# Designing an antibody Fv against a Xanthobacter PH domain-containing protein

The target is a PH domain-containing protein from Xanthobacter, possibly just one domain of it: MASDAELSEWLSSMIKALGTAQAHTMVQHFILRDIVIQLAGQQERPEAFVASMFERVSMLVDQCELAGKPEIEAEMRWYSESFFTTAGKAVGQP

The starting Fv, with its heavy chain (HC) and light chain (LC) each numbered sequentially: VH: QVQLKESGPGLVAPSQSLSITCTVSGFSLSKVRGHWVRQPPGKGLEWLGIILIRGFTTYDSALMSRLSISKDNSKSQVFLKMNSLQSTDTAMYYCASSEYRGSGLGYYWGQGTLVTVSA VL: DVLMTQTPLSLPVSLGDQASISCRSSQILIDPDGNTFLEWYLQKPGQSPKLLIYKVSNRFSGVPDRFSGSGSGTDFTLKISGVEAEDLGVYYCFQNLRPQATFGGGTQLEIK

Co-folded model of the target and the binder:
């Protein structure tokens, strides 16, 4: 049986683990954005390249089994839209 | 210049459906998100839902079974439908738009349209 | 849904005073780029809400310098230095980052 102290310790450990995962995800996001911007810079129409990638990623989300859970789908749609609109604006600037 | 204007029915009987149209001018709907917000008389702002750039919608958890948002980019219109109206749905209904990038310049509100649910 | 809790609900002030309004979120509000899409709106009687502050601390065009926003994570503050009569109304915080955007309950700024 878990005591209140053991439950509190377990919750604290989980919070730390989630913080670590969030930190890793943030670095991966920065890396991916940099890669997308570099690839777009090799194209004749960088903004169109990013928009096309957004469309393809959106189609993958459409096919994703996790999209059957409304809150998970909402997170996927909001995140991908944020990512690609940010990348698209970055490549459109002189 | 950006303008949003809501057009709604005014008075609606209980248990009926509400339909409101937001007409947008001054920018392209295909590049912005559309929000719906309401405010019951004398109360605070309540966010109802959003339609994203590619048409994905999400709604307030308590109201999602009764709400539907759609848009027509070619007509520059965003639509709100709400079913099973009760007197507690009496409110001023607003549409608002935002660019996701958070510049502030894409945050515009309509003047609102009053909807009264009364027998 | 992210719960946004505003305090106080009513804030009586004298003209010229400093006012401070608190907004607390039930979740951390930081996107992958380190931005927090936390906004402040003022609604004057009979009007639509108007944007004052976006991304925690940025004043929207035409907003006087006496308005300032601050905060991070889950705790955010709007300050008004030298309250003027046109500042009276209801202030709302709003998070527009996580799915199912949410408003705070509002803070009514009123004259003592």
């Amino acid at each position: 049986m878990a005591s209140d102290a053991e439950l509190s310790e377990w919750l604290s450990s989980m919070i730390k683990a989630l913080g670590t995962a969030q930190a890793h995800t943030m670095v991966q996001h920065f890396i991916l954005r940099d890669i997308v911007i570099q690839l777009a810079g090799q194209q004749e129409r960088p903004e169109a390249f990013v928009a096309s990638m957004f469309e393809r990623v959106s189609m993958l989300v459409d096919q994703c089994e996790l999209a059957g859970k409304p809150e998970i789908e909402a997170e996927m749609r909001w995140y991908s839209e944020s990512f690609f609109t940010t990348a698209g604006k970055a490549v459109g600037q002189p | 210049q950006v303008q949003l204007k809501e057009s709604g029915p005014g008075l609606v009987a209980p248990s009926q459906s509400l339909s409101i149209t937001c007409t947008v001018s001054g920018f392209s709907l295909s590049k912005v998100r559309g929000h719906w917000v309401r405010q019951p008389p004398g109360k605070g702002l309540e966010w109802l839902g959003i339609i994203l750039i590619r048409g994905f919608t999400t709604y307030d958890s308590a109201l999602m079974s009764r709400l539907s948002i759609s848009k027509d980019n070619s007509k520059s219109q965003v639509f709100l439908k709400m079913n099973s109206l009760q007197s507690t749905d009496t409110a001023m209904y607003y549409c608002a738009s935002s660019e996701y990038r958070g510049s502030g310049l894409g945050y515009y509100w309509g003047q609102g349209t009053l909807v009264t649910v009364s027998a | 849904d992210v719960l946004m809790t505003q305090t106080p609900l009513s804030l009586p002030v004298s003209l010229g005073d400093q006012a401070s309004i608190s907004c607390r979120s039930s979740q951390i509000l930081i996107d992958p780029d380190g931005n927090t899409f936390l906004e402040w709106y003022l609604q004057k009687p009979g009007q639509s809400p108007k944007l004052l502050i976006y991304k925690v601390s940025n004043r929207f065009s035409g907003v006087p310098d006496r308005f300032s926003g601050s905060g991070s994570g889950t705790d955010f503050t709007l300050k008004i230095s030298g309250v003027e009569a046109e500042d009276l109304g209801v202030y709302y915080c709003f998070q527009n980052l996580r799915p199912q955007a949410t408003f705070g309950g509002g803070t009514q700024l009123e004259i003592k």

All structures and binding effects here are model predictions, and experiments might show otherwise.

1. With HC Y100K, LC D31T and LC L97P, the design ranks worse than the start, which remains the template. The original residues, in CDR-H3, CDR-L1 and CDR-L3, only graze target T85, M26 and W78, respectively. Such light contacts explain little, and the variant cannot be placed reliably on the target. A change in loop shape, perhaps from the proline, is one possibility.

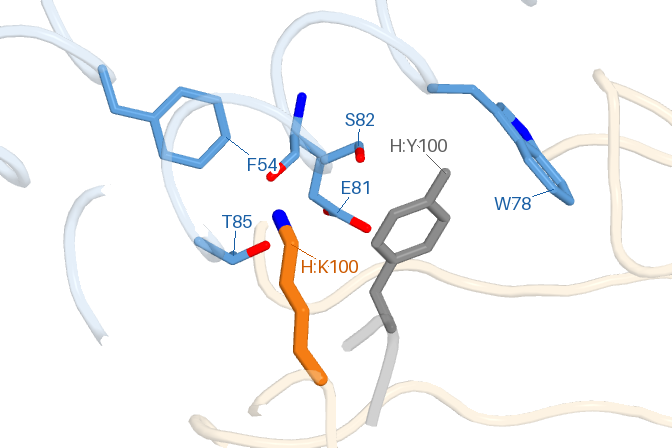
HC Y100K, overlaid on the template's pose near target W78, E81 and T85, with the old side chain gray, the new one orange and target residues blue. The close-ups each come from a single predicted structure, whose polar contacts are dashed; only those that persist from model to model count as bonds in the text.

2. Predicted affinity rises with HC R33P and HC R101S, and this becomes the template. In CDR-H1, HC R33 lay against target W78 and paired with E81. In CDR-H3, HC R101 hydrogen-bonded to the target's T85 backbone and leaned on T85, T86 and K89. Neither new residue makes a lasting contact, while LC R98 settles onto target W78. Relieving repulsion between HC R101 and target K89 may outweigh the lost contacts, though the two replacements cannot be separated.

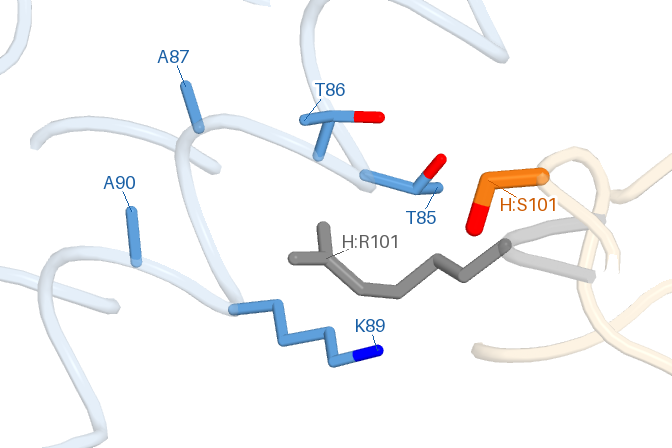
HC R101S beside target T85, T86 and K89.

3. HC I53Y, HC S103L and LC P32A together rank far worse and are dropped. In the template, HC I53 of CDR-H2 rests on target E81 and hydrogen-bonds to it through the backbone, LC P32 meets target Y79, and HC S103 has no stable partner. No dependable pose emerges, so crowding by the tyrosine and loosening of CDR-L1 without its proline are only guesses.

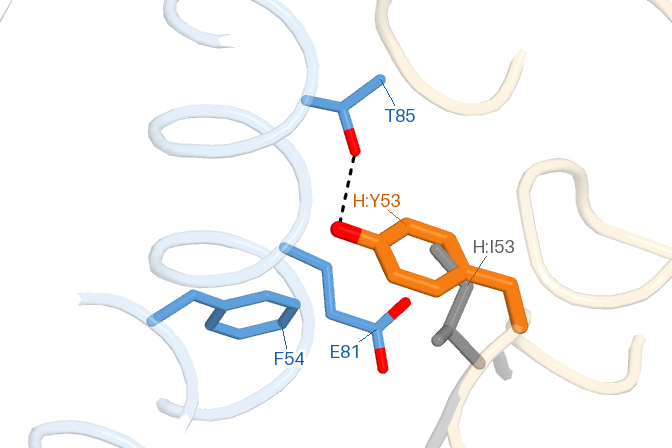
HC I53Y with target F54, E81 and T85.

4. This round pairs LC D33K with LC R98N, and predicted affinity falls sharply, so the template stays. LC D33 hydrogen-bonds to target H29 and forms a salt bridge with target R33, while LC R98 pairs with target E75 and lies on W78. The variant's placement is uncertain, but lysine would put a positive charge near target R33, a plausible source of repulsion.

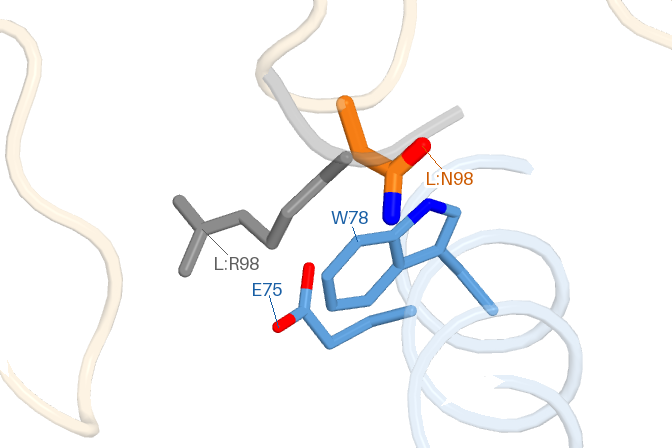
LC R98N, superposed on the template's pose, with target E75 and W78.

5. The CDR-H2 replacements HC I53E and HC F56L rank far worse, and neither is kept. HC I53 sits against target E81, where a glutamate would probably be repelled. The ring of HC F56 covers target E73, A74 and R77, a surface that leucine may fill less well. Either could matter, and there is no trustworthy model of the variant complex to check.

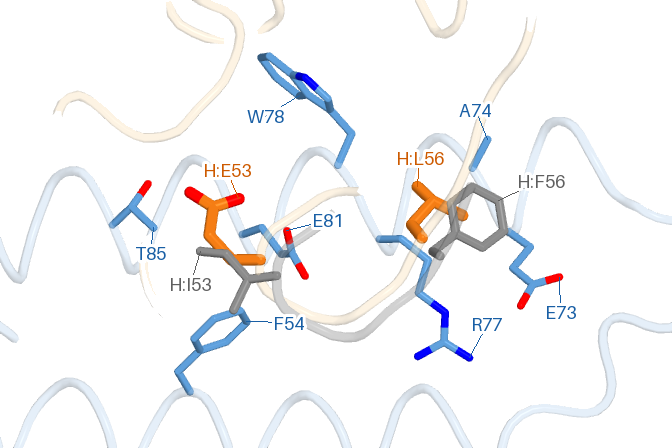
HC F56L and HC I53E, overlaid on the template's pose, near target E73, A74, R77 and E81.

6. Combining HC L52H with LC R98G makes predicted affinity fall steeply, and the template is unchanged. HC L52 nestles among target R77, W78 and E81, where a more polar, differently shaped histidine may fit poorly. Glycine at LC 98 removes the side chain that reaches target E75 and W78. Without a reliable pose, this round alone cannot divide the cost.

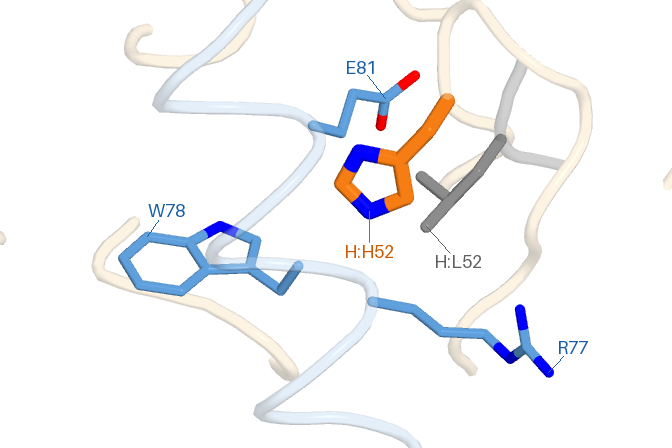
HC L52H among target R77, W78 and E81.

7. LC R98G, now paired with HC L105D, ranks better, and both replacements enter the template. The glycine gives up the salt bridge and only brushes target E75 and W78, while HC 105 has no consistent contact before or after. Elsewhere, HC R54 gains packing on target E81, and LC P32 on target H29, suggesting that the loops settle differently. Since the arginine is dispensable here, HC L52H becomes the likelier culprit in round 6.

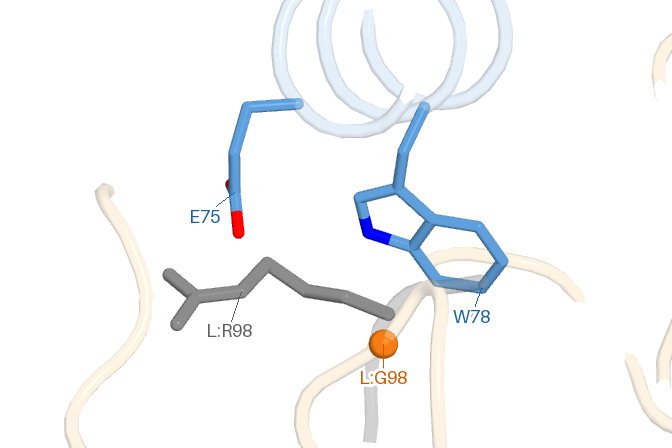
LC R98G next to target E75 and W78.

8. HC R54T, HC S101I and LC D33N bring a large fall in predicted affinity and are discarded. In the template, HC R54 spans target F54, S58 and E81, with a salt bridge to E55 and a hydrogen bond to S58. HC S101 hydrogen-bonds to target S82, and LC D33 engages target H29 and R33. The variant finds no convincing pose, perhaps because threonine lacks the reach, isoleucine the hydroxyl and asparagine the charge.

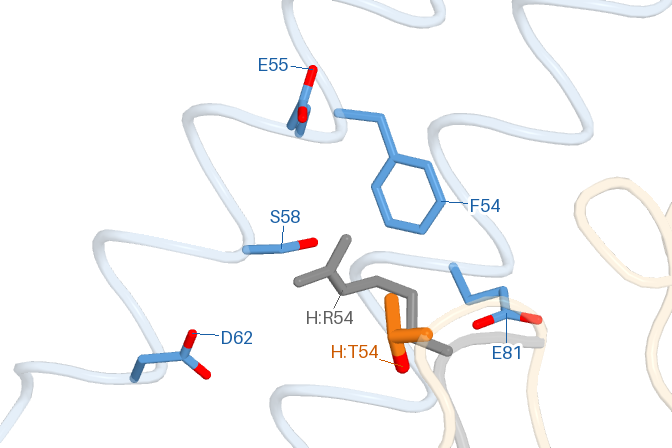
HC R54T with target F54, E55, S58 and E81.

9. With HC R54K and HC S101Q, predicted affinity is essentially unchanged, and the template stands. Lysine keeps the packing on target F54 and S58, the salt bridge to E55 and the backbone hydrogen bond to E81, though not the hydrogen bond to S58. HC Q101 loses the bond to target S82 and just reaches T86. A long, positive side chain thus seems adequate at HC 54.

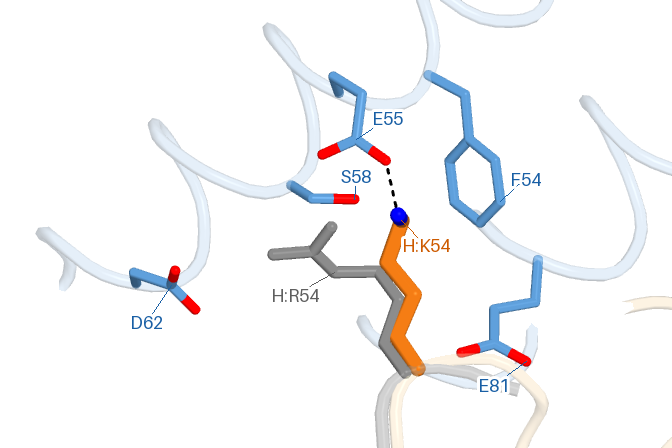
HC R54K with target F54, E55, S58 and E81.

10. The design carrying LC I30L, LC D31N and LC N96S ranks better and takes over as the template. Where isoleucine only skimmed target Q22, LC L30 lies against Q22 and M26 and makes a backbone hydrogen bond to Q22. LC N31 and LC S96 come into light contact with target W78, to which LC G98 gains a backbone hydrogen bond. These gains apparently outweigh the losses, which include HC I50's packing on target W78 and LC D33's hydrogen bond to target H29. The leucine shows the clearest change, but its contribution is not isolated.

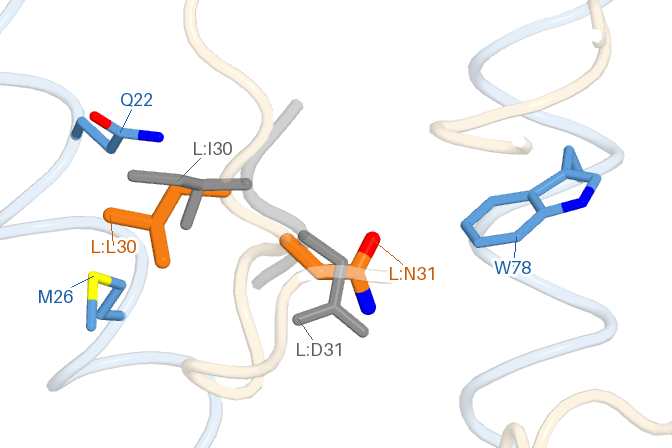
LC I30L and LC D31N near target Q22, M26 and W78.

11. HC S101T, LC L30S and LC G98F rank far worse, leaving the template as it is. The variant cannot be positioned with confidence, so the explanation rests on the old contacts. Serine would offer little of leucine's nonpolar surface to target Q22 and M26, and phenylalanine could disturb the close approach of the LC 98 backbone to target W78. HC S101 hardly reaches target T86, making its replacement a weaker suspect.

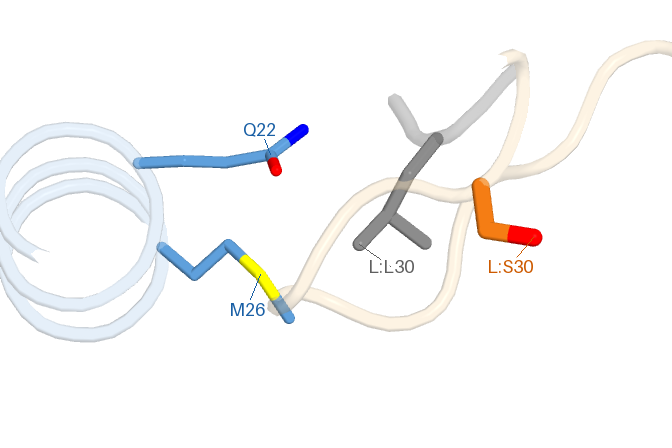
LC L30S, superposed on the template's pose, beside target Q22 and M26.

12. On introducing HC T57A and HC G104Y, predicted affinity rises, and both are carried forward. Neither position holds a steady contact with the target before or after, although neighbouring HC T58 now rests on target A74. The contacts do not really explain the gain, which may come indirectly from the shape of CDR-H2 or CDR-H3.

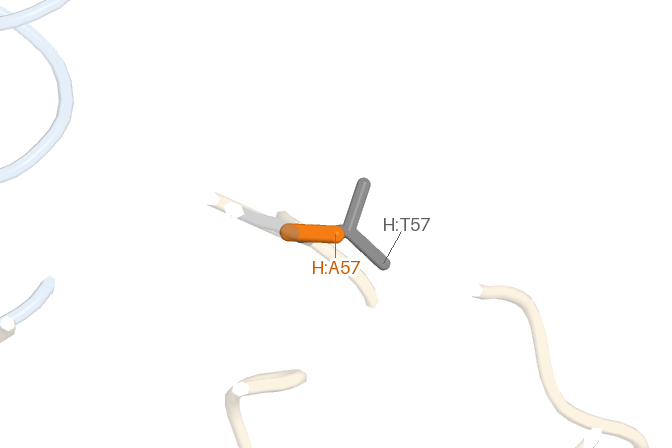
HC T57A, with no target residue near enough to be drawn.

13. With LC G34F and LC P99K, predicted affinity falls a long way, and the pair is rejected. Locally the contacts look attractive: LC F34 lies against target M26 and F30, and LC K99 forms a salt bridge with target E75 while still touching A74. However, the proline's packing on target E75 and W78 disappears, as do LC L30's hold on target Q22 and M26 and LC G98's backbone bond to target W78. The new contacts seem to come at the price of unseating both loops.

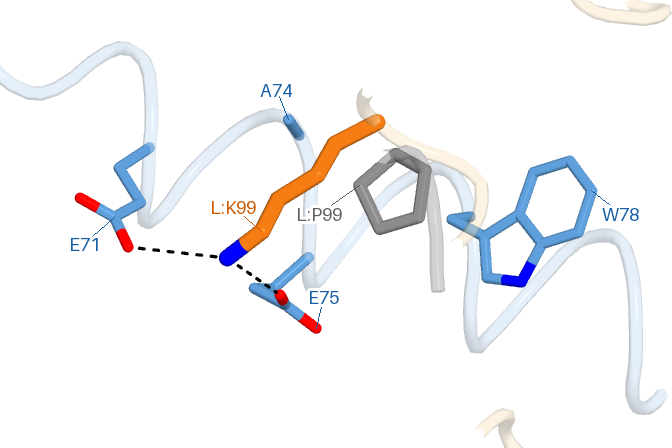
LC P99K with target E71, A74, E75 and W78.

14. HC T58V, HC S101Y and LC L30E rank far worse and are not adopted. Valine preserves the contact with target A74, and tyrosine adds packing on target S82 and T86. LC E30 keeps the backbone bond to target Q22 but leaves M26, and LC G98 again loses its bond to target W78. A charged side chain probably suits the methionine poorly, consistent with round 11, though the HC replacements may share the blame.

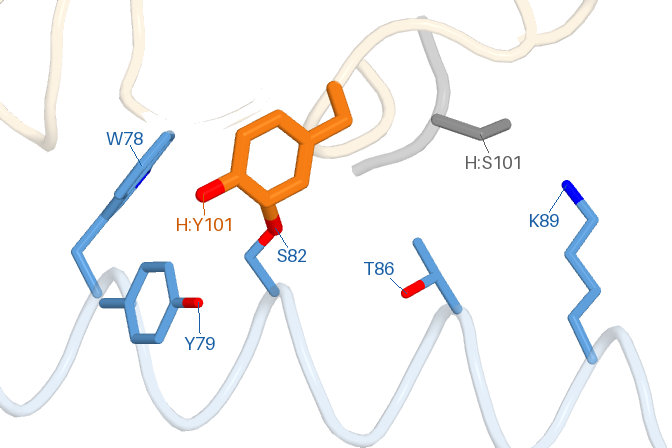
HC S101Y near target S82, T86 and K89.

15. Predicted affinity falls with HC R54T, HC S103I and HC G106L, so the template is retained. Threonine still touches target F54 and keeps the backbone bond to E81, but no longer reaches S58. HC 103 and HC 106 remain without stable contacts. HC I50 and HC Y104 move onto target W78 as HC Y100 leaves it, HC E99 loses its salt bridge to target K89, and HC T58 lifts off target A74. Either the shorter side chain or a rearranged CDR-H3 could account for the decline.

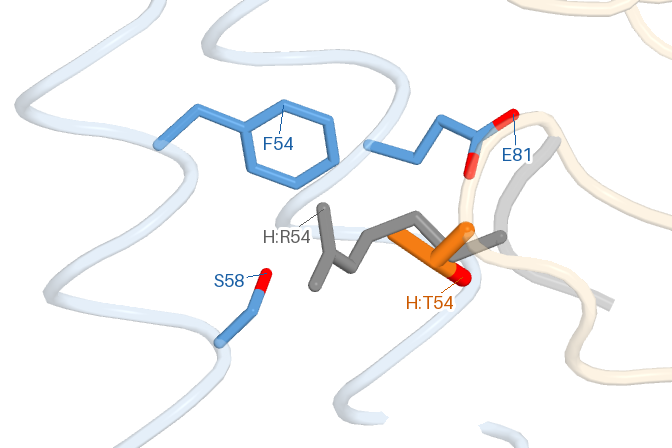
HC R54T beside target F54, S58 and E81.

The best design overall is the template from round 12: VH: QVQLKESGPGLVAPSQSLSITCTVSGFSLSKVPGHWVRQPPGKGLEWLGIILIRGFATYDSALMSRLSISKDNSKSQVFLKMNSLQSTDTAMYYCASSEYSGSYDGYYWGQGTLVTVSA VL: DVLMTQTPLSLPVSLGDQASISCRSSQILLNPDGNTFLEWYLQKPGQSPKLLIYKVSNRFSGVPDRFSGSGSGTDFTLKISGVEAEDLGVYYCFQSLGPQATFGGGTQLEIK

It carries HC R33P, T57A, R101S, G104Y and L105D, together with LC I30L, D31N, N96S and R98G. It ranks far better than the start, and its interface is predicted with moderate confidence.

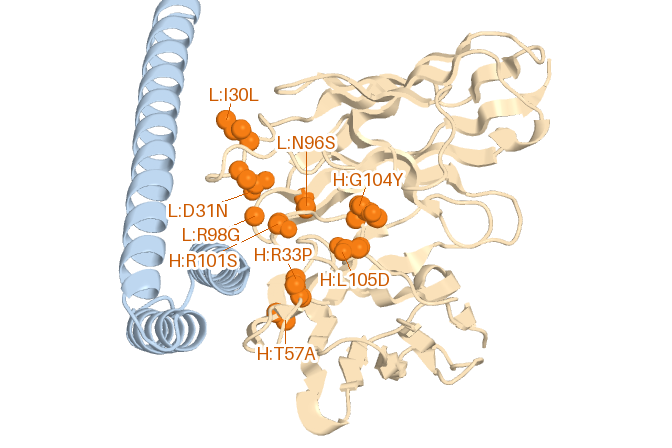
The final complex, with the target pale blue, the binder pale orange and side chains that differ from the start as orange spheres.

Because every round combines replacements, preferences at single positions are inferences. The predictions favor a binder that surrounds the target's helical surface at W78 and E81. In CDR-H2, that means aliphatic HC L52 and I53 against the target's R77, W78 and E81 patch, aromatic HC F56 over target E73 and A74, and a long, positive arginine or lysine at HC 54 reaching target F54 and S58. In CDR-H3, HC Y100 covers target W78, E81, S82 and T85, while acidic HC E99 pairs with target K89.

On the LC side, they favor leucine at LC 30 against target M26, proline at LC 32 on target Y79, and aspartate at LC 33 near target H29 and R33. Glycine at LC 98 and proline at LC 99 fit closely against target W78. They argue against like charges near target E81, K89 or R33, against polar residues at HC 52 or LC 30, and against shortening HC 54. Added bulk or a new salt bridge appears to be a poor trade when it costs the backbone hydrogen bonds to target Q22 and W78.